# Reading a nanobody interface, one mutation at a time

The target is the PTS family glucitol/sorbitol porter component IIA from Lactobacillus, and the binder is a nanobody. Every structure and every effect on binding described here comes from computation; nothing has been measured at the bench.

Target sequence: MKWKAKILEVGKQAIDPRENIIIMFGNNATDELMNVSVIQEFDKDNSLDNFIFEKGDQVKINDHLYKALGAGRLVADDMKEMGHVTLVFIDQVPEQLMKNAIYLQKSDEETIPNFKVNDEIEYIHGEELN

Starting design: QVQLAESGGGLVQPGGSLRLSCSASGGISDLIMVGWYRQAPGKQRELVASIYIEVATRTNYADSVKGRFTISRDNVEKRVYLEMNNLKPEDTAVYYCNAKKKLTKYWGQGTQVTVSS

A model of the two together, with the target as the first chain:
Amino acid sequence: MKWKAKILEVGKQAIDPRENIIIMFGNNATDELMNVSVIQEFDKDNSLDNFIFEKGDQVKINDHLYKALGAGRLVADDMKEMGHVTLVFIDQVPEQLMKNAIYLQKSDEETIPNFKVNDEIEYIHGEELN
Amino acid sequence: QVQLAESGGGLVQPGGSLRLSCSASGGISDLIMVGWYRQAPGKQRELVASIYIEVATRTNYADSVKGRFTISRDNVEKRVYLEMNNLKPEDTAVYYCNAKKKLTKYWGQGTQVTVSS
């Protein structure tokens, strides 16, 4: 299953290349949330009602595919209700997971995504042939 | 329903410091964002600082308070703090805690901060 979104806005403080975290939020973010978030809008043909995401799933950002090392227990609910998830780019998952985070495998030598307006993101549950 | 309580306001001389505290009924762990707003007499309420609860490094500050004020949360996710240093008369206002839980906003009743020589 796949859920595809387009990037509508990138907050002025949403991306700091010295950090490994990007906050994704739906089009209903307040100004304070928008300033620190990347705003995503899902295709209207992709209902979020069945959104599910777990360890071993994948996130595709433009042409880059990231393997999920873990997902917090509220990721599915926050995505359904607000289009919200926190992306954490890390080589090894911590013992305690943030409730609303997806942990994406990234080596220390790679940079985090530098989202631009009209970029694409896909949340992929299961393998493409499933 | 979230109930917010502010504390730490008071009267202080210019150049002084205060620490505001905001607590939420049931803790702050389920909140998305907590912020401090202020309203001086005859002025509109304005954002002072805000913090994304799950990632405490994601903060907003009004330009007028950058370098003087610091927003933070405690390790047990019960309170949000506003450390106010080098206070100026222009900082005199009622300070309100604001919290966002899902798509709903909640407000505290406010605490007075007065900076006077």

Residues are numbered sequentially along each chain, not by an antibody scheme.

How does the starting design sit? In its modelled pose, CDR1 lies near the target's Glu32, Leu33, Met82 and Lys99. CDR2 reaches the strand residues Ile21 and Ile23 and the loop residue Glu19, while CDR3 runs along Glu81 and Met82. Binder Asp30 and Glu54 form salt bridges with target Lys99, and binder Arg58 forms one with target Glu19.

## 1. p.Met33Lys + p.Lys102Tyr

What happens when a CDR1 methionine becomes charged and a CDR3 lysine becomes aromatic? Met33 rests against the target's Glu32 and Leu33; Lys102 forms salt bridges with the target's Asp78 and Glu81 and also touches Met82.

The pair ranks far worse than the starting design, which remains the best design so far. The model no longer places the binder with confidence, so there are no new contacts to read. Tyr102 cannot offer the positive charge that suits two acids, a likely handicap, but the two mutations cannot be separated here.

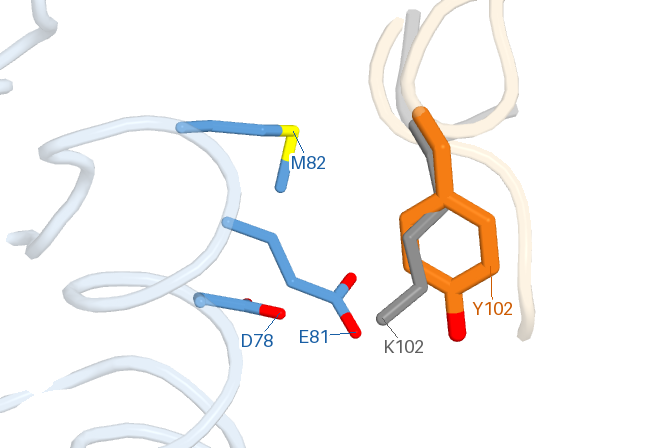
Close-up of p.Lys102Tyr laid onto the earlier design's pose, near target Asp78, Glu81 and Met82, with the old side chain gray, the new one orange and the target blue. Throughout, dashed lines are the polar contacts of just the one model drawn; the text goes by what most predictions agree on, which may be fewer bonds.

## 2. p.Met33Arg

Can arginine alone replace Met33, which touches the target's Glu32 and Leu33?

This is a far poorer predicted binder, and the best design so far is unchanged. Again the pose is too uncertain to interpret. With only one mutation made, the loss belongs to position 33. Perhaps a large charged group fits poorly beside Leu33, even with acidic Glu32 close by.

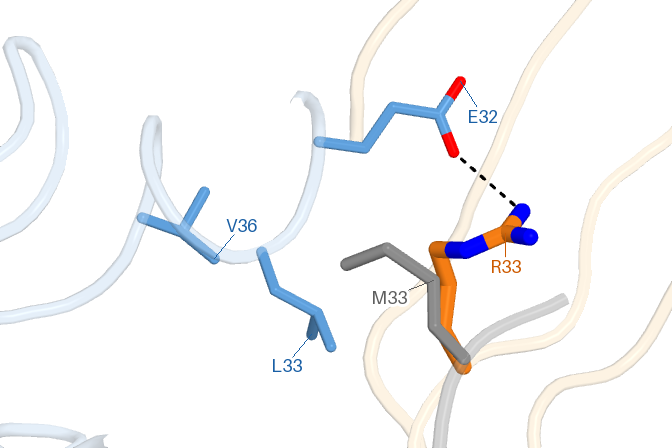
Close-up of p.Met33Arg near target Glu32, Leu33 and Val36.

## 3. p.Met33Lys + p.Ser50Tyr

What if Lys33 comes with a bulkier CDR2 neighbor? Met33 has the contacts already described, while Ser50 only grazes the target's Glu32.

The double mutant ranks far worse and is not kept. No reliable interface emerges from the model. Charge at position 33 is again a plausible problem, given the previous step, but what Tyr50 contributes stays unknown.

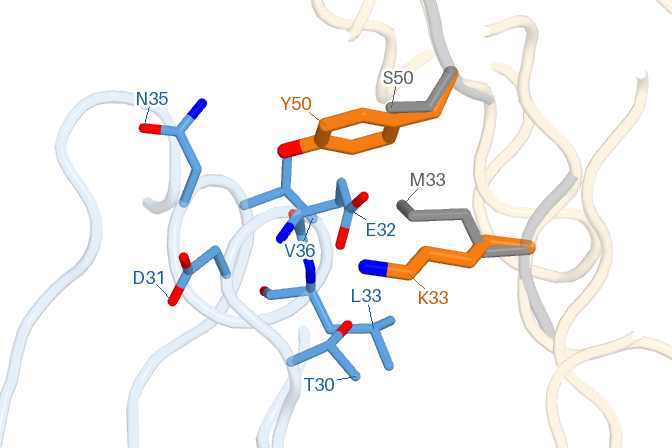
Close-up of p.Met33Lys + p.Ser50Tyr laid onto the earlier design's pose, near target Thr30, Asp31, Glu32, Leu33, Asn35 and Val36.

## 4. p.Arg58Gln + p.Leu103Ser

How much rests on a CDR2 arginine and a CDR3 leucine? Arg58 forms a salt bridge with the target's Glu19, hydrogen-bonds to the backbone of Ala14 and Ile21, and touches Ile23. Leu103 sits against the target's Asn28 and Met82.

Together the mutations give a far poorer predicted binder, so both are dropped. The model offers no trustworthy placement. Gln58 has no charge to pair with Glu19, and Ser103 is smaller and more polar than leucine; either could hurt.

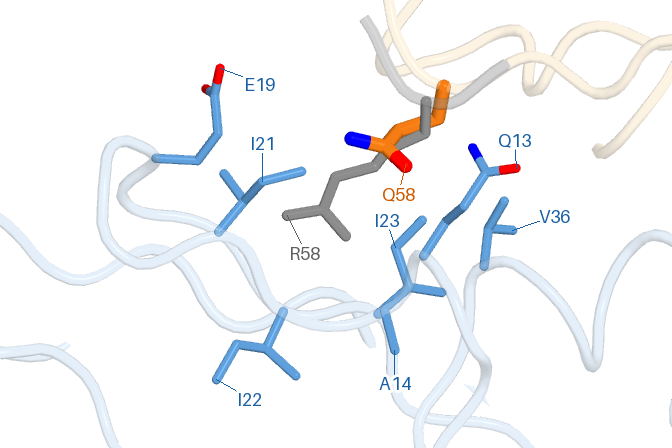
Close-up of p.Arg58Gln near target Gln13, Ala14, Glu19, Ile21, Ile22, Ile23 and Val36.

## 5. p.Asp30Phe + p.Tyr52Leu

Can greasy side chains take over from an acid and a tyrosine? Asp30, in CDR1, forms a salt bridge with the target's Lys99. Tyr52, in CDR2, touches Ile23, Leu33 and His84 and hydrogen-bonds to His84, Thr86 and Asn100.

The result ranks worse, and the best design so far stands. Phe30 makes only slight contact with Lys99, while Leu52 meets Ile23 and Val36. Elsewhere, binder Thr57 loses its hydrogen bond to Glu19. Losing the charge pair with Lys99 probably costs something, though Leu52 may share the blame.

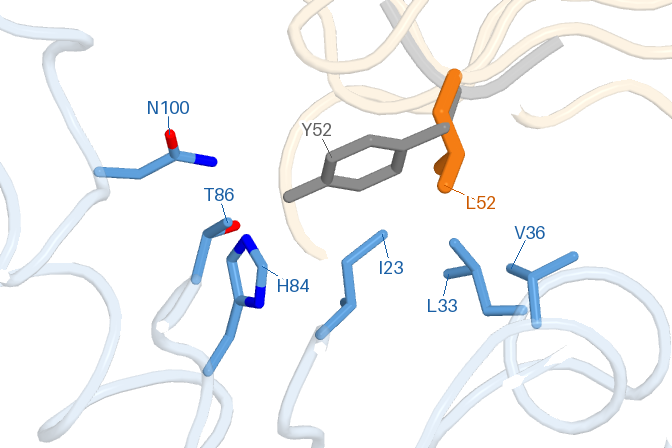
Close-up of p.Tyr52Leu near target Ile23, Leu33, Val36, His84, Thr86 and Asn100.

## 6. p.Glu54Gln + p.Arg58Gln

What if two charged CDR2 residues both become neutral glutamines? Glu54 pairs with the target's Lys99, and Arg58 with its Glu19.

This ranks far worse, and neither mutation is carried forward. The predicted pose is not dependable enough to show what replaces those contacts. Both glutamines keep polarity but give up charge, which probably matters opposite a lysine and a glutamate.

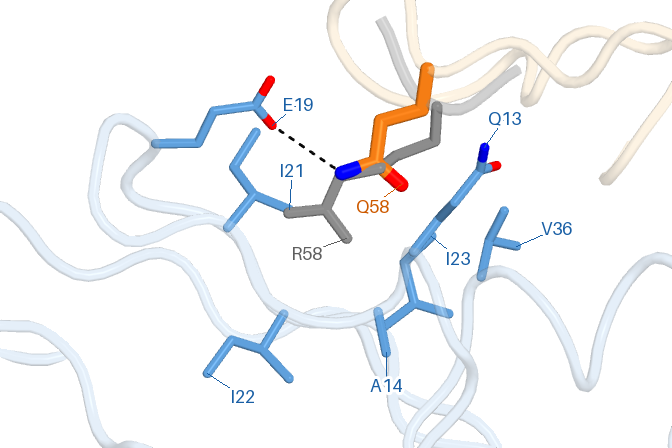
Close-up of p.Arg58Gln near target Gln13, Ala14, Glu19, Ile21, Ile22, Ile23 and Val36.

## 7. p.Tyr52Phe + p.Lys105Gln

Does position 52 need its hydroxyl? Tyr52 touches the target's Ile23, Leu33 and His84 and hydrogen-bonds to His84, Thr86 and Asn100. Lys105, in CDR3, just brushes Thr30.

The pair is a better predicted binder and becomes the best design so far. Phe52 keeps the three packing contacts but none of the hydrogen bonds, and Gln105 still only brushes Thr30. A less polar side chain may suit Ile23 and Leu33, but the gain cannot be assigned to either mutation.

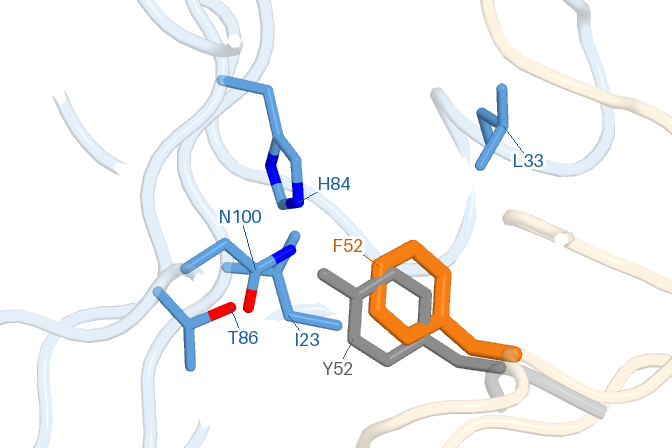
Close-up of p.Tyr52Phe near target Ile23, Leu33, His84, Thr86 and Asn100.

## 8. p.Arg58Lys

Is any basic residue enough at position 58? In the current design, Arg58 forms a salt bridge with the target's Glu19, hydrogen-bonds to the backbone of Ile21, and touches Ile23 and Val36.

The change ranks about level, so the best design so far keeps Arg58. Lys58 retains the salt bridge and both packing contacts, and its backbone hydrogen bond moves to Ala14. Keeping the positive charge likely explains the near tie.

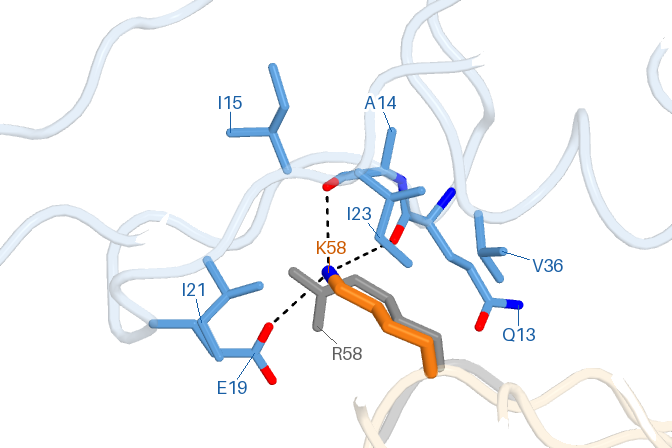
Close-up of p.Arg58Lys near target Gln13, Ala14, Ile15, Glu19, Ile21, Ile23 and Val36.

## 9. p.Glu54Ile

Could a hydrophobic residue serve at position 54? Glu54 now rests against the target's Asn100, close to Lys99.

It is a far poorer predicted binder, and Glu54 stays. Ile54 still touches Asn100 and adds Met98, so lost packing does not explain the drop. The missing negative charge near Lys99 is a more likely cause.

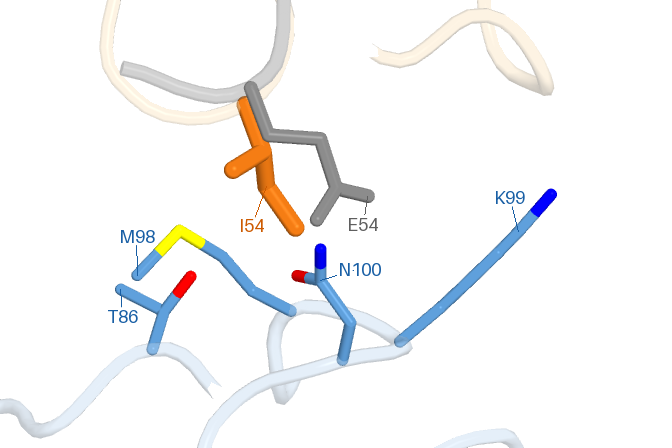
Close-up of p.Glu54Ile near target Thr86, Met98, Lys99 and Asn100.

## 10. p.Arg58Lys + p.Lys100Gln

What if Lys58 returns alongside a neutral residue in CDR3? Arg58 has the contacts given in step 8; Lys100 touches the target's Thr30 and forms a salt bridge with its Glu32.

The double mutant ranks better and becomes the best design so far. Lys58 holds its salt bridge with Glu19 and hydrogen-bonds to the backbone of Gln13 and Ala14. Gln100 makes only light contact with Phe25, Thr30 and Leu33. Since Lys58 alone made little difference, Gln100 probably matters to the gain, though the contacts do not show why.

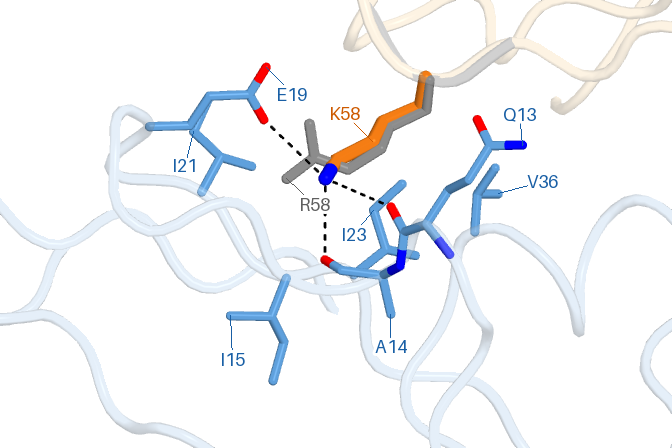
Close-up of p.Arg58Lys near target Gln13, Ala14, Ile15, Glu19, Ile21, Ile23 and Val36.

## 11. p.Phe52Val

Does position 52 want an aromatic ring? Phe52 touches the target's Ile23, Leu33 and His84.

The valine version is a better predicted binder and takes over as the best design so far. Val52 itself touches only Ile23, but its neighbor Val55 now reaches Ile23 too. A small hydrophobic residue appears to suit this spot, although the shorter contact list does not fully account for the gain.

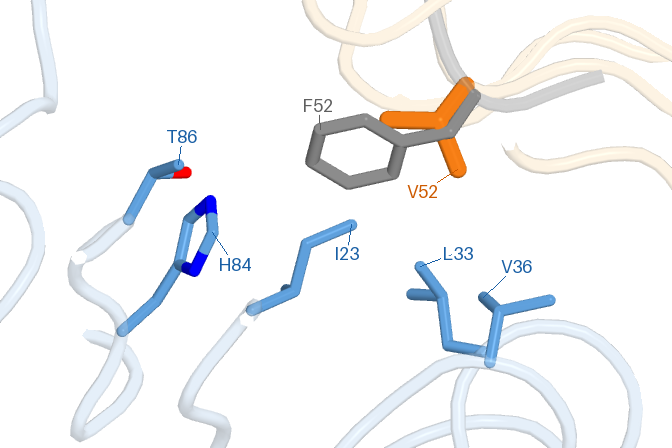
Close-up of p.Phe52Val near target Ile23, Leu33, Val36, His84 and Thr86.

## 12. p.Gln100Val + p.Lys102Arg

What do a greasier residue 100 and a different base at 102 do? Gln100 lightly touches the target's Phe25, Thr30 and Leu33; Lys102 packs against Glu81 and forms a salt bridge with it.

Together they rank worse, and the best design so far holds. Arg102 reproduces both Glu81 contacts, and Val100 sits against Thr30. Elsewhere, binder Tyr37 loses its hydrogen bond to Glu32, while Asn60 gains one to the same residue. Those shifts leave the cause open.

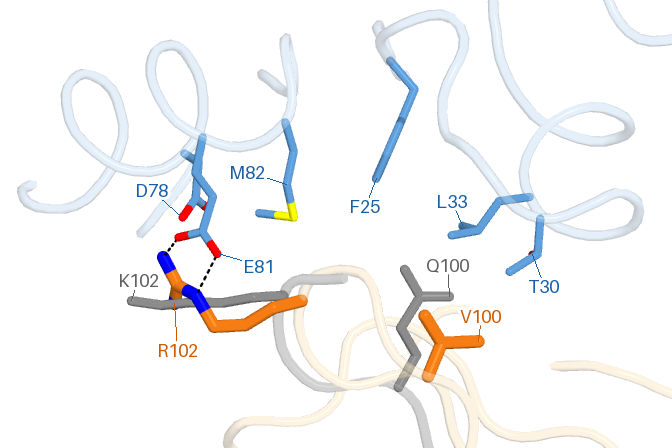
Close-up of p.Lys102Arg + p.Gln100Val near target Phe25, Thr30, Leu33, Asp78, Glu81 and Met82.

## 13. p.Ser29Gly + p.Val52Pro

What follows from glycine in CDR1 and proline in CDR2? The backbone of Ser29 hydrogen-bonds to the target's Lys99, and Val52 touches Ile23.

This is a poorer predicted binder, so neither mutation stays. Pro52 still meets Ile23, but Gly29 only grazes Lys99, and binder Glu54 loses its hydrogen bond to that lysine's backbone. Weaker contact around Lys99 may contribute, without singling out either mutation.

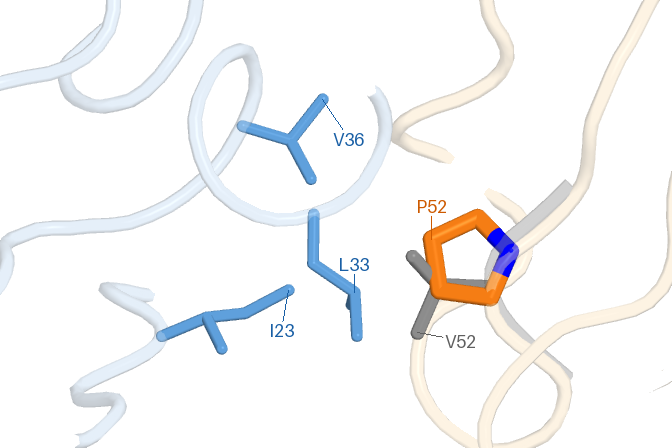
Close-up of p.Val52Pro near target Ile23, Leu33 and Val36.

## 14. p.Thr57His

Can histidine replace a small CDR2 threonine? Thr57 makes only slight contact with the target's Glu19.

It ranks worse, leaving the best design so far in place. His57 grazes Glu19 and Ile21; meanwhile Val55 loses Ile23 and Lys58 loses Val36. The larger side chain may disturb its neighbors, even though Gln100 gains a hydrogen bond to Thr30.

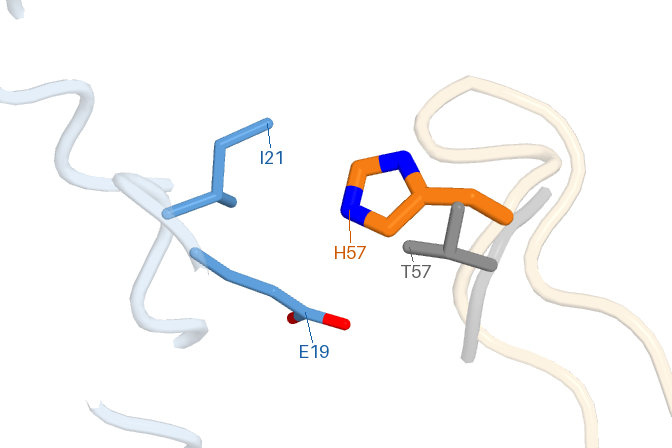
Close-up of p.Thr57His near target Glu19 and Ile21.

## 15. p.Lys58Arg + p.Leu103Phe

What if arginine returns at 58 while CDR3 gains a ring? Lys58 forms a salt bridge with the target's Glu19, and Leu103 touches Asn28 and Met82.

The combination is a far poorer predicted binder and is set aside. Yet Arg58 keeps the salt bridge, and Phe103 touches the same two residues as before. The contacts do not explain the size of the fall. Arg58 and Lys58 were nearly equal in an earlier background, so the bulk of Phe103 is a suspect, not a proven cause.

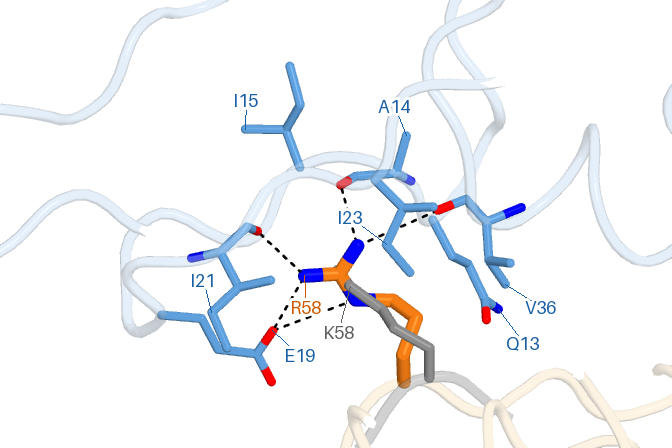
Close-up of p.Lys58Arg near target Gln13, Ala14, Ile15, Glu19, Ile21, Ile23 and Val36.

## 16. p.Ile32Phe + p.Lys58Leu

How do a larger CDR1 side chain and an uncharged residue 58 fare? Ile32 touches the target's Phe25, Leu33 and Met82, and Lys58 pairs with Glu19.

The pair ranks far worse and is not adopted. Phe32 trades Leu33 for His84, while Leu58 keeps only faint contact with Gln13, Ile23 and Val36. Leucine cannot form the salt bridge with Glu19, a probable part of the loss; Phe32 may add to it.

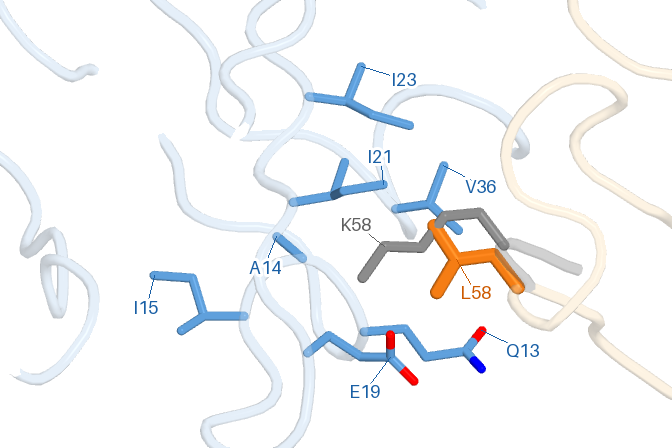
Close-up of p.Lys58Leu near target Gln13, Ala14, Ile15, Glu19, Ile21, Ile23 and Val36.

## 17. p.Ile32Trp + p.Thr57Ile

Would still more bulk at 32, with a greasier residue at 57, fill the interface better? Ile32 touches the target's Phe25, Leu33 and Met82; Thr57 grazes Glu19.

It is a far poorer predicted binder, and the best design so far survives. Trp32 loses Leu33, Ile57 presses against Glu19, and Lys58 loses its contact with Val36. Tryptophan's size may be a poor match here, but Ile57 could also be responsible.

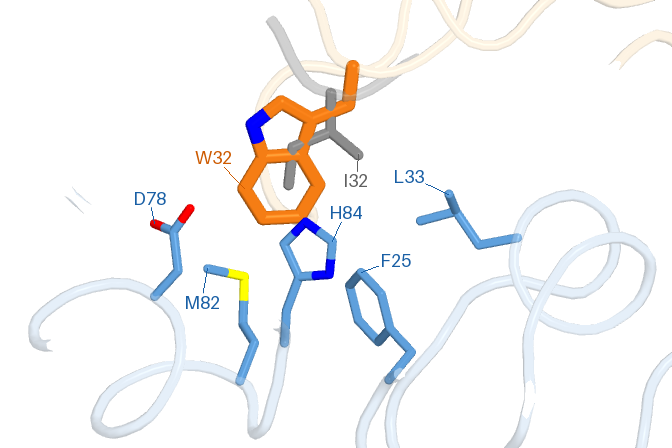
Close-up of p.Ile32Trp near target Phe25, Leu33, Asp78, Met82 and His84.

## What does this target want from a binder?

The best design overall is the one reached at step 11. It carries Val52, Lys58, Gln100 and Gln105, and ranks far better than the starting design.

Final design: QVQLAESGGGLVQPGGSLRLSCSASGGISDLIMVGWYRQAPGKQRELVASIVIEVATKTNYADSVKGRFTISRDNVEKRVYLEMNNLKPEDTAVYYCNAQKKLTQYWGQGTQVTVSS

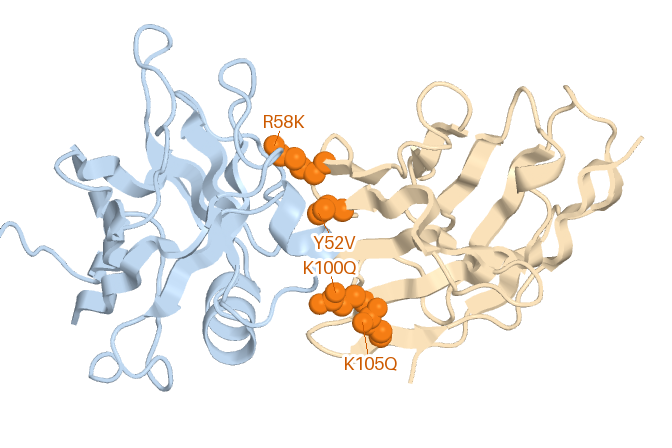
The whole final complex, with the target pale blue, the binder pale orange and the side chains that differ from the start shown as orange spheres.

The predictions favor matching charge to charge around the edges. Binder position 58 should be basic, facing the target's Glu19: lysine and arginine are nearly interchangeable when compared alone, while glutamine and leucine appear only in pairs that fail badly. Position 54 favors glutamate near Lys99, and Asp30 probably helps there too. Lys102 suits Glu81, though its replacements were never tested alone.

Nearer the middle, the predictions favor modest, uncharged side chains. Met33 should not become arginine, and lysine looks no safer. Val52 outranks phenylalanine beside Ile23. Ile32 and Leu103 are best kept, since bulkier rings there, and serine at 103, occur only in much poorer pairs. Thr57 is preferable to histidine. Gln100 seems helpful, but was never isolated.

What should a designer avoid? Chiefly, removing charges that face Glu19 or Lys99, putting charge at position 33, and assuming that more contacts mean a better binder. Phe52 touches more of the target than Val52, yet ranks lower.